# Exploring a minibinder for a STAS-like protein

The target is a STAS-like domain-containing protein from Bacteroides caecigallinarum.

Target sequence: YKPMKTIKISDYVSLNQAATVDEGQKIYDLIIQYLQNKEEVELDFSDITVITTAFLNIAIGCLYENYTSEELNEYIKFSNLLPGKKERIAMVAENAKIFYSEKKNLFENNVDNAIYGGKNL

Starting binder: MSLKRLRVPLFLFLNLLISNIKDEGKKEEIKKEAYEAVKKANKEEIKEVLKIVEEFEIKGDEGDKEEQEKLLAKILSILRR

The two are predicted to dock like this:
């Protein structure tokens, strides 16, 4: 058995606030490494007092572009969340799932990328 | 971070903000207009709006519907300049 790896969120944010897009991008990049290796990862929210949708949309929401809910639920575990924060994460996840379903149908497809190079997506 | 990458958190945030609109027809129209505005905005406009969103949420006003409506109007005003 491999021990589950842990990302301690407080190591990557200021003032124990998971608040910014830049902070969320750092977490996203770490999560992707685990997902690409098909490894479980724990996101440890110990000491975190504020979690914004700006942070969550990039760190978690963007994962739905290339991964299903089933895959993400299998590999990503959350721990030490203050009351109410799990519901906020669930709301962000559901919104991202809907957005990427709509994006595939309305805003982005292979023809547009091939013709216009993706710069204007 | 690239312009394409910066757009995503703004799209997602706008979806959350717009989801509180009860009129489904109006909601869909506003969503289409907001997405077009985000697609046309330059990198500096996107960064400006993202900082406003971050500050709004750190302040803790996200439960106030009047402040949410003001925020949406402010975002669209910046993106349509």
């Amino acid at each position: 058995y491999k021990p589950m790896k842990t990302i301690k969120i407080s190591d990557y944010v200021s003032l124990n606030q998971a608040a910014t897009v830049d902070e969320g991008q750092k977490i996203y990049d770490l999560i992707i490494q685990y997902l690409q290796n098909k490894e479980e990862v724990e996101l440890d929210f110990s000491d975190i007092t504020v979690i914004t949708t700006a942070f969550l949309n990039i760190a978690i929401g963007c994962l739905y572009e290339n991964y299903t809910s089933e895959e993400l639920n299998e590999y990503i575990k959350f721990s030490n969340l203050l009351p109410g924060k799990k519901e906020r994460i669930a709301m962000v996840a559901e919104n991202a799932k809907i957005f990427y379903s709509e994006k595939k149908n309305l805003f982005e497809n292979n023809v547009d990328n091939a013709i216009y190079g993706g710069k204007n997506l | 971070m690239s312009l394409k990458r910066l757009r995503v958190p703004l799209f997602l945030f706008l979806n959350l903000l717009i989801s509180n609109i009860k009129d489904e027809g109006k909601k869909e129209e506003i969503k289409k207009e907001a997405y077009e505005a985000v697609k046309k905005a330059n990198k500096e406009e996107i960064k400006e709006v993202l900082k406003i969103v971050e500050e709004f949420e750190i302040k803790g006003d996200e439960g106030d519907k009047e402040e949410q409506e003001k925020l949406l109007a402010k975002i669209l005003s910046i993106l349509r300049r």

All structures and outcomes here are computed predictions, with no experimental confirmation.

## M1T and E54Y

Are M1T and E54Y likely to make the binder stickier?

Result: No, it is predicted to be less sticky, so the starting binder remains the working design.

In the binder's third helix, E54 rests against target T20 and hydrogen-bonds to the backbone of target V21. Tyrosine exchanges that for contact with target A19. At the binder's tip, threonine trades methionine's packing against target V21 and Q25 for a hydrogen bond to target D22. Either exchange could be costly.

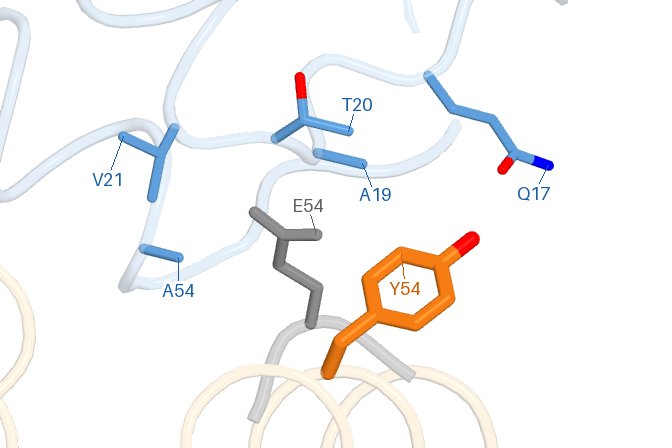
Binder E54Y appears with the old side chain gray, the new one orange, and target residues including A19, T20 and V21 blue. The close-ups each come from a single predicted structure, whose polar contacts are dashed; the discussion ignores those that don't recur across predictions.

## R7H and E54K

Is the R7H/E54K candidate a stronger binder than the working design?

Result: No, it is predicted to be far weaker.

Binder R7 has no stable partner, and histidine only grazes the target. The likelier culprit is lysine, which cannot accept the hydrogen bond from target V21's backbone and settles against target A19.

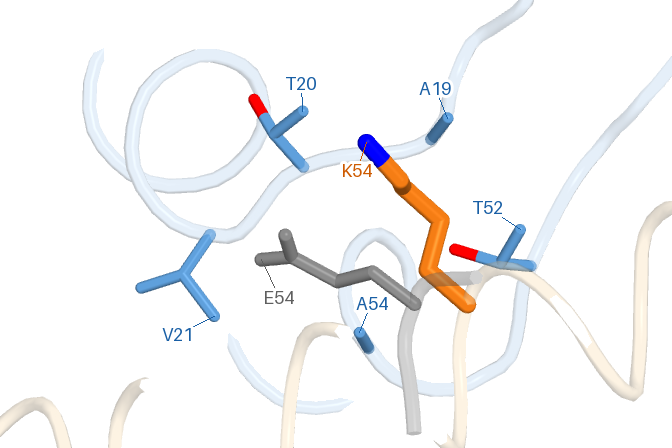
Binder E54K appears with target A19, T20 and V21.

## V8T and R80N

Do V8T and R80N strengthen the binder's hold?

Result: Yes, predicted binding strengthens, and both join the working design.

In the binder's first helix, threonine preserves valine's branched shape and contact with target C62 while adding a hydroxyl. Nearby, binder K4 gains a salt bridge to target E65. Binder position 80 makes no lasting contact either way, so V8T is the more plausible contributor, though it is not tested alone.

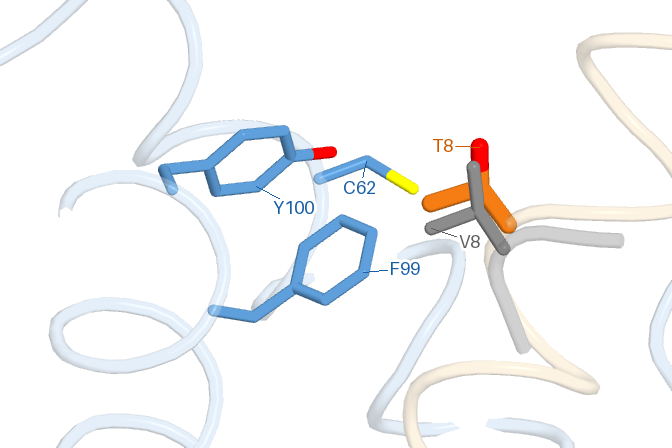
Binder V8T appears with target C62, F99 and Y100.

## K31E and E36D

Should we worry that K31E and E36D might wreck binding?

Result: No, they seem to leave predicted binding alone. Neither is kept.

Reversing the charge at position 31, in the binder's second helix, moves its salt bridge from target E102 to target K103. These oppositely charged neighbors may accommodate either sign. Binder position 36 remains without a steady partner.

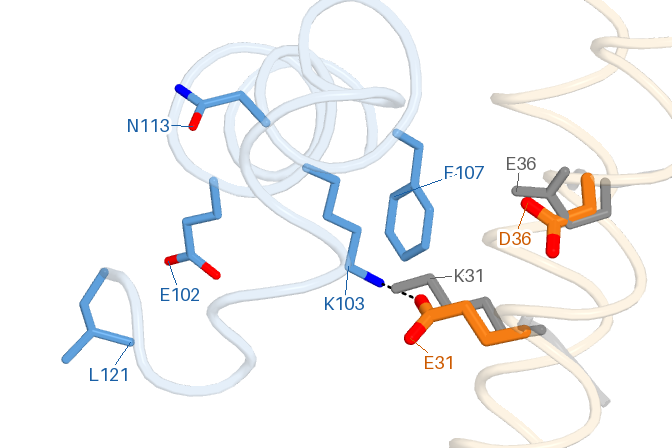
Binder K31E and E36D appear with target E102, K103 and F107.

## L16Y and E57Y

Do L16Y and E57Y weaken or strengthen the association?

Result: They weaken the predicted association.

Binder Y57 still lies against target T52 and T53 but lacks glutamate's hydrogen bonds to target T53 and A54. Binder Y16 keeps target M91 but leaves target T53. The binder also shifts, losing its K4 salt bridge, which suggests that one or both rings fit poorly.

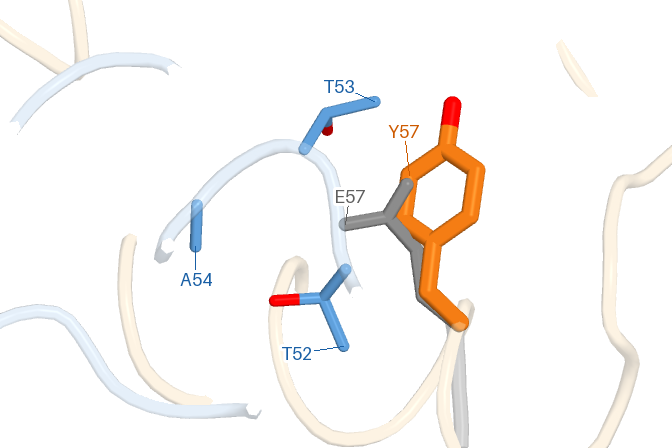
Binder E57Y appears with target T52, T53 and A54.

## N15M

What is N15M likely to do to binding?

Result: Essentially nothing, the prediction says, so asparagine stays.

Binder N15 only brushes target N95 and F99. Methionine nestles against that phenylalanine, but this extra nonpolar contact apparently adds little.

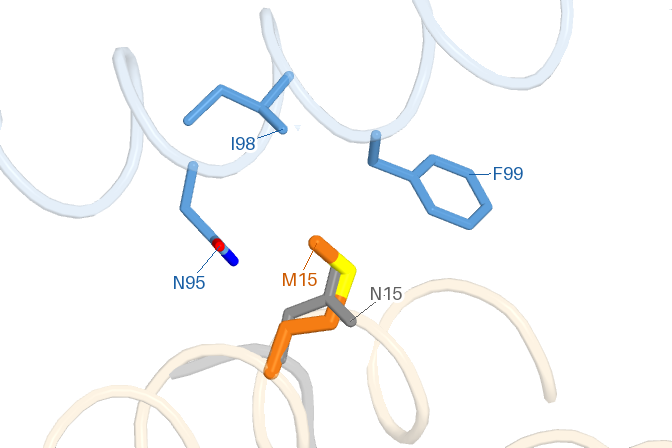
Binder N15M appears with target N95, I98 and F99.

## R5F and E57Q

Are R5F and E57Q likely to make the binder stickier?

Result: No, it is expected to be far less sticky.

Binder R5 hydrogen-bonds to target Q25 and lies against target Y28 and C62. Phenylalanine cannot make that bond and only skims the patch. Binder Q57 retains glutamate's bonds to the target backbone but loses the one to target T53's side chain. Both losses may matter.

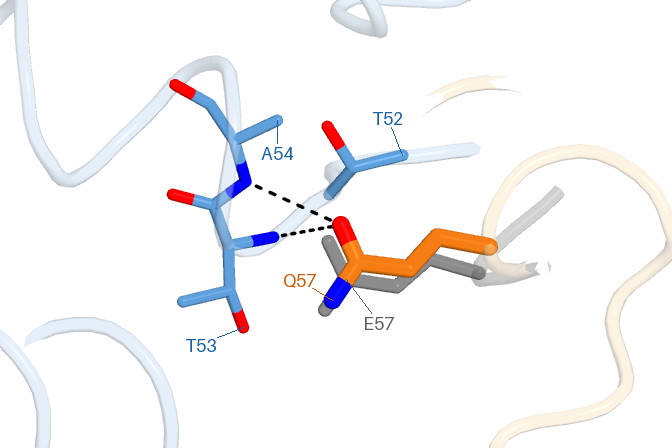
Binder E57Q appears with target T52, T53 and A54.

## K32T and E54Y

Is the K32T/E54Y candidate a stronger binder than the working design?

Result: No, its predicted binding is much weaker.

Binder position 32 has no consistent target contact before or after. Tyrosine again gives up target T20 and the V21 backbone for target A19, pointing to the missing glutamate as the problem.

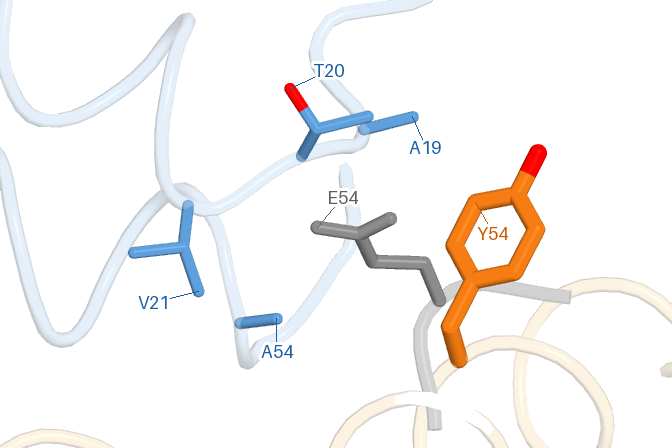
Binder E54Y appears with target A19, T20 and V21.

## F11M

Does F11M strengthen the binder's hold?

Result: Yes, modelled binding strengthens, and the substitution is carried forward.

Both side chains reach from the binder's first helix to target F99, but flexible methionine may fit that ring more comfortably. Contacts also rearrange elsewhere: binder E57 gains a salt bridge to target R88 while losing its bond to target T53's backbone. The benefit may therefore be partly indirect.

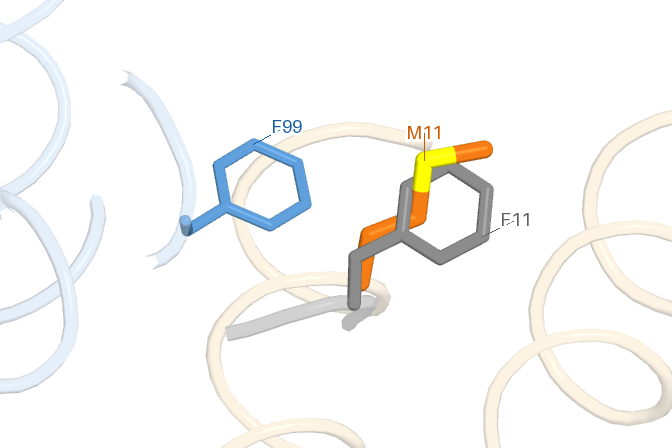
Binder F11M appears with target F99.

## L12K

Should we worry that L12K might wreck binding?

Result: Yes, binding is predicted to worsen sharply.

Binder L12 tucks against target N57, A96 and F99. Lysine keeps none of that packing and leans on target N95. The binder shifts, and its M11 loses target F99. This largely nonpolar site probably tolerates a charge poorly.

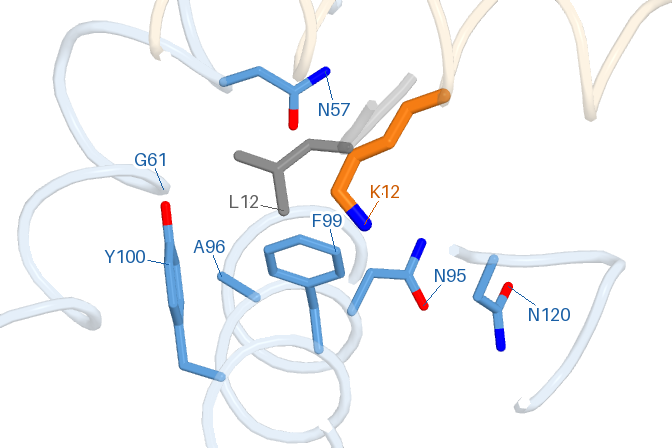
Binder L12K appears with target N57, N95, A96 and F99.

## R5W

Does R5W weaken or strengthen the association?

Result: It weakens the computed association.

Like binder R5, tryptophan hydrogen-bonds to target Q25, and it adds packing against target Y28, I58 and C62. These local contacts do not explain the decline, though elsewhere binder E57 loses its salt bridge to target R88.

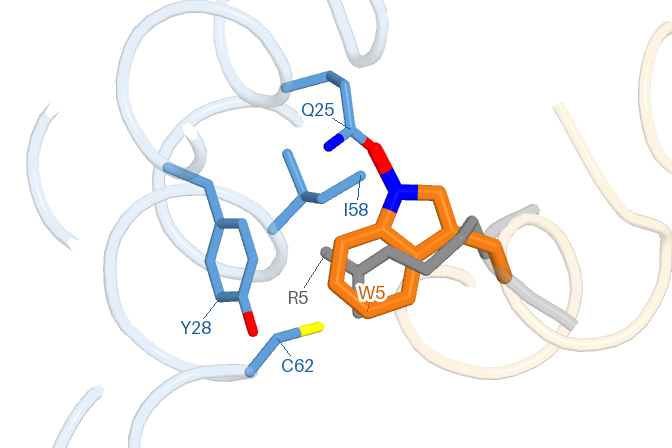
Binder R5W appears with target Q25, Y28, I58 and C62.

## F13Y and E54D

What are F13Y and E54D likely to do to binding?

Result: They are predicted to diminish it greatly.

Either ring at binder position 13 contacts target T53. Aspartate keeps binder E54's charge but is a carbon shorter and loses the bond to target V21's backbone. Charge without reach seems insufficient.

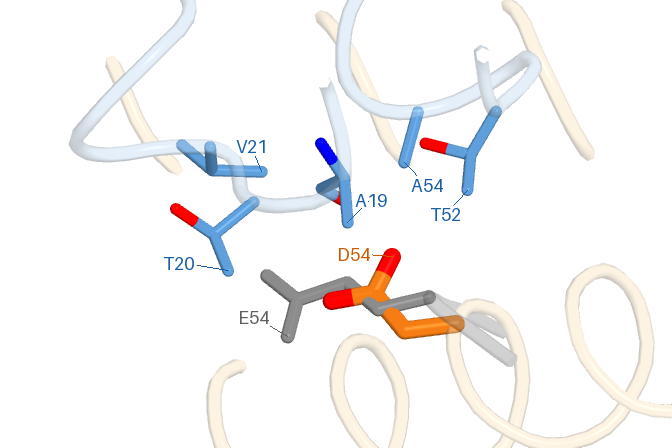
Binder E54D appears with target A19, T20 and V21.

## E54Q and I58T

Are E54Q and I58T likely to make the binder stickier?

Result: No, it is predicted to be less sticky.

Binder Q54 preserves glutamate's contacts with target T20 and V21 but lacks its charge. Binder I58 packs against target T53 and M91, whereas the smaller threonine only grazes target A19 and T52. This candidate cannot separate the two effects.

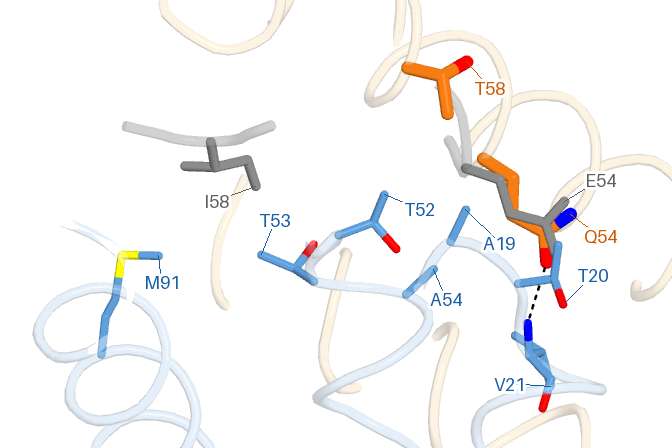
Binder E54Q and I58T appear with target T20, V21, T53 and M91.

## T8V and E54G

Is the T8V/E54G candidate a stronger binder than the working design?

Result: No, it is modelled as far weaker.

Restoring valine at binder position 8 keeps the contact with target C62. Glycine removes the side chain that engages target T20 and V21, and the binder shifts. That loss probably dominates, although the reversion may contribute.

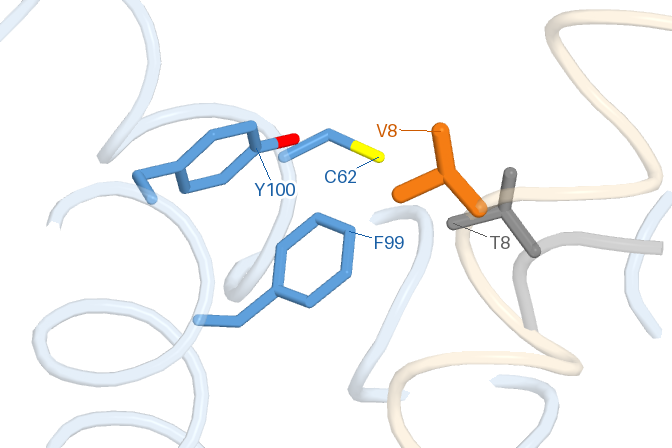
Binder T8V appears with target C62, F99 and Y100.

## R5L and V53A

Do R5L and V53A strengthen the binder's hold?

Result: No, predicted binding gets weaker.

Leucine cannot reproduce binder R5's hydrogen bond to target Q25. Binder V53 has only a glancing contact with target A54 to lose, making R5L the likelier cause.

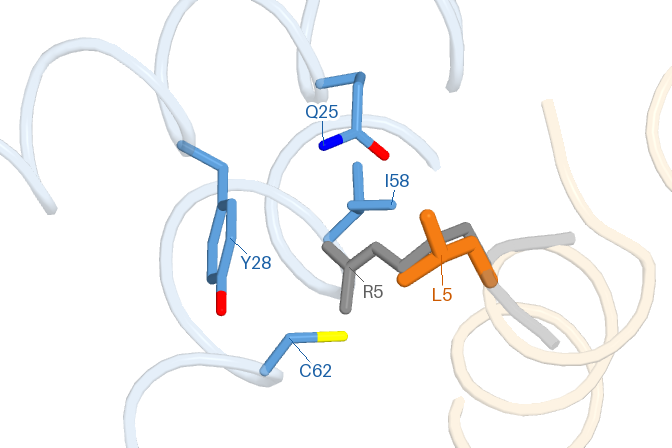
Binder R5L appears with target Q25, Y28, I58 and C62.

## P9G and I58T

Should we worry that P9G and I58T might wreck binding?

Result: No, they are predicted to enhance it, and both are kept.

Binder G9 gives up proline's packing against target V21 and I58, while binder T58 gives up target T53 and M91. Meanwhile, binder R5 gains target I58 and C62, and binder L16 regains target T53. Removing proline may let the first helix settle better, but neither substitution is tested alone.

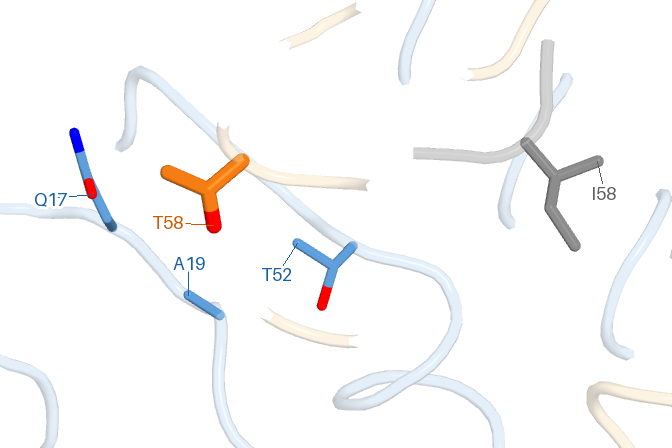
Binder I58T appears with target Q17, A19 and T52, with the old binder overlaid on the new pose.

## The resulting design

The best design carries V8T, P9G, F11M, I58T and R80N. It is predicted to bind far better than the starting binder, with a confidently modelled interface.

Final binder: MSLKRLRTGLMLFLNLLISNIKDEGKKEEIKKEAYEAVKKANKEEIKEVLKIVEEFETKGDEGDKEEQEKLLAKILSILNR

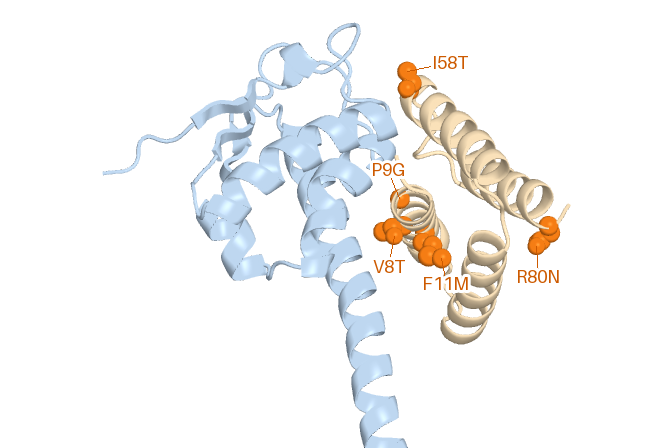
The final complex shows the target in pale blue and the binder in pale orange, with changed side chains as orange spheres.

## What this target wants

Along the binder's first helix, the predictions favor leucine at 12 and methionine at 11 against the nonpolar patch around target F99, with binder L16 covering target T53, M91 and N95. They prefer arginine at 5, hydrogen-bonding to target Q25. Threonine at 8, beside target C62, and glycine at 9 also look favorable, though each arrives with another substitution.

On the binder's third helix, the predictions favor glutamates: E54 reaching target V21's backbone, and E57 bonding to target T53 and A54. Every candidate replacing either fares worse, although all carry a second change. Salt bridges link binder K4, K31 and E62 to target E65, E102 and R88, respectively, with position 31 apparently accepting either charge.

The predictions argue against lysine at binder position 12, aromatic residues or leucine at 5, and shortening, neutralizing or reversing the charge of binder E54. Extra packing alone does not ensure better predicted binding.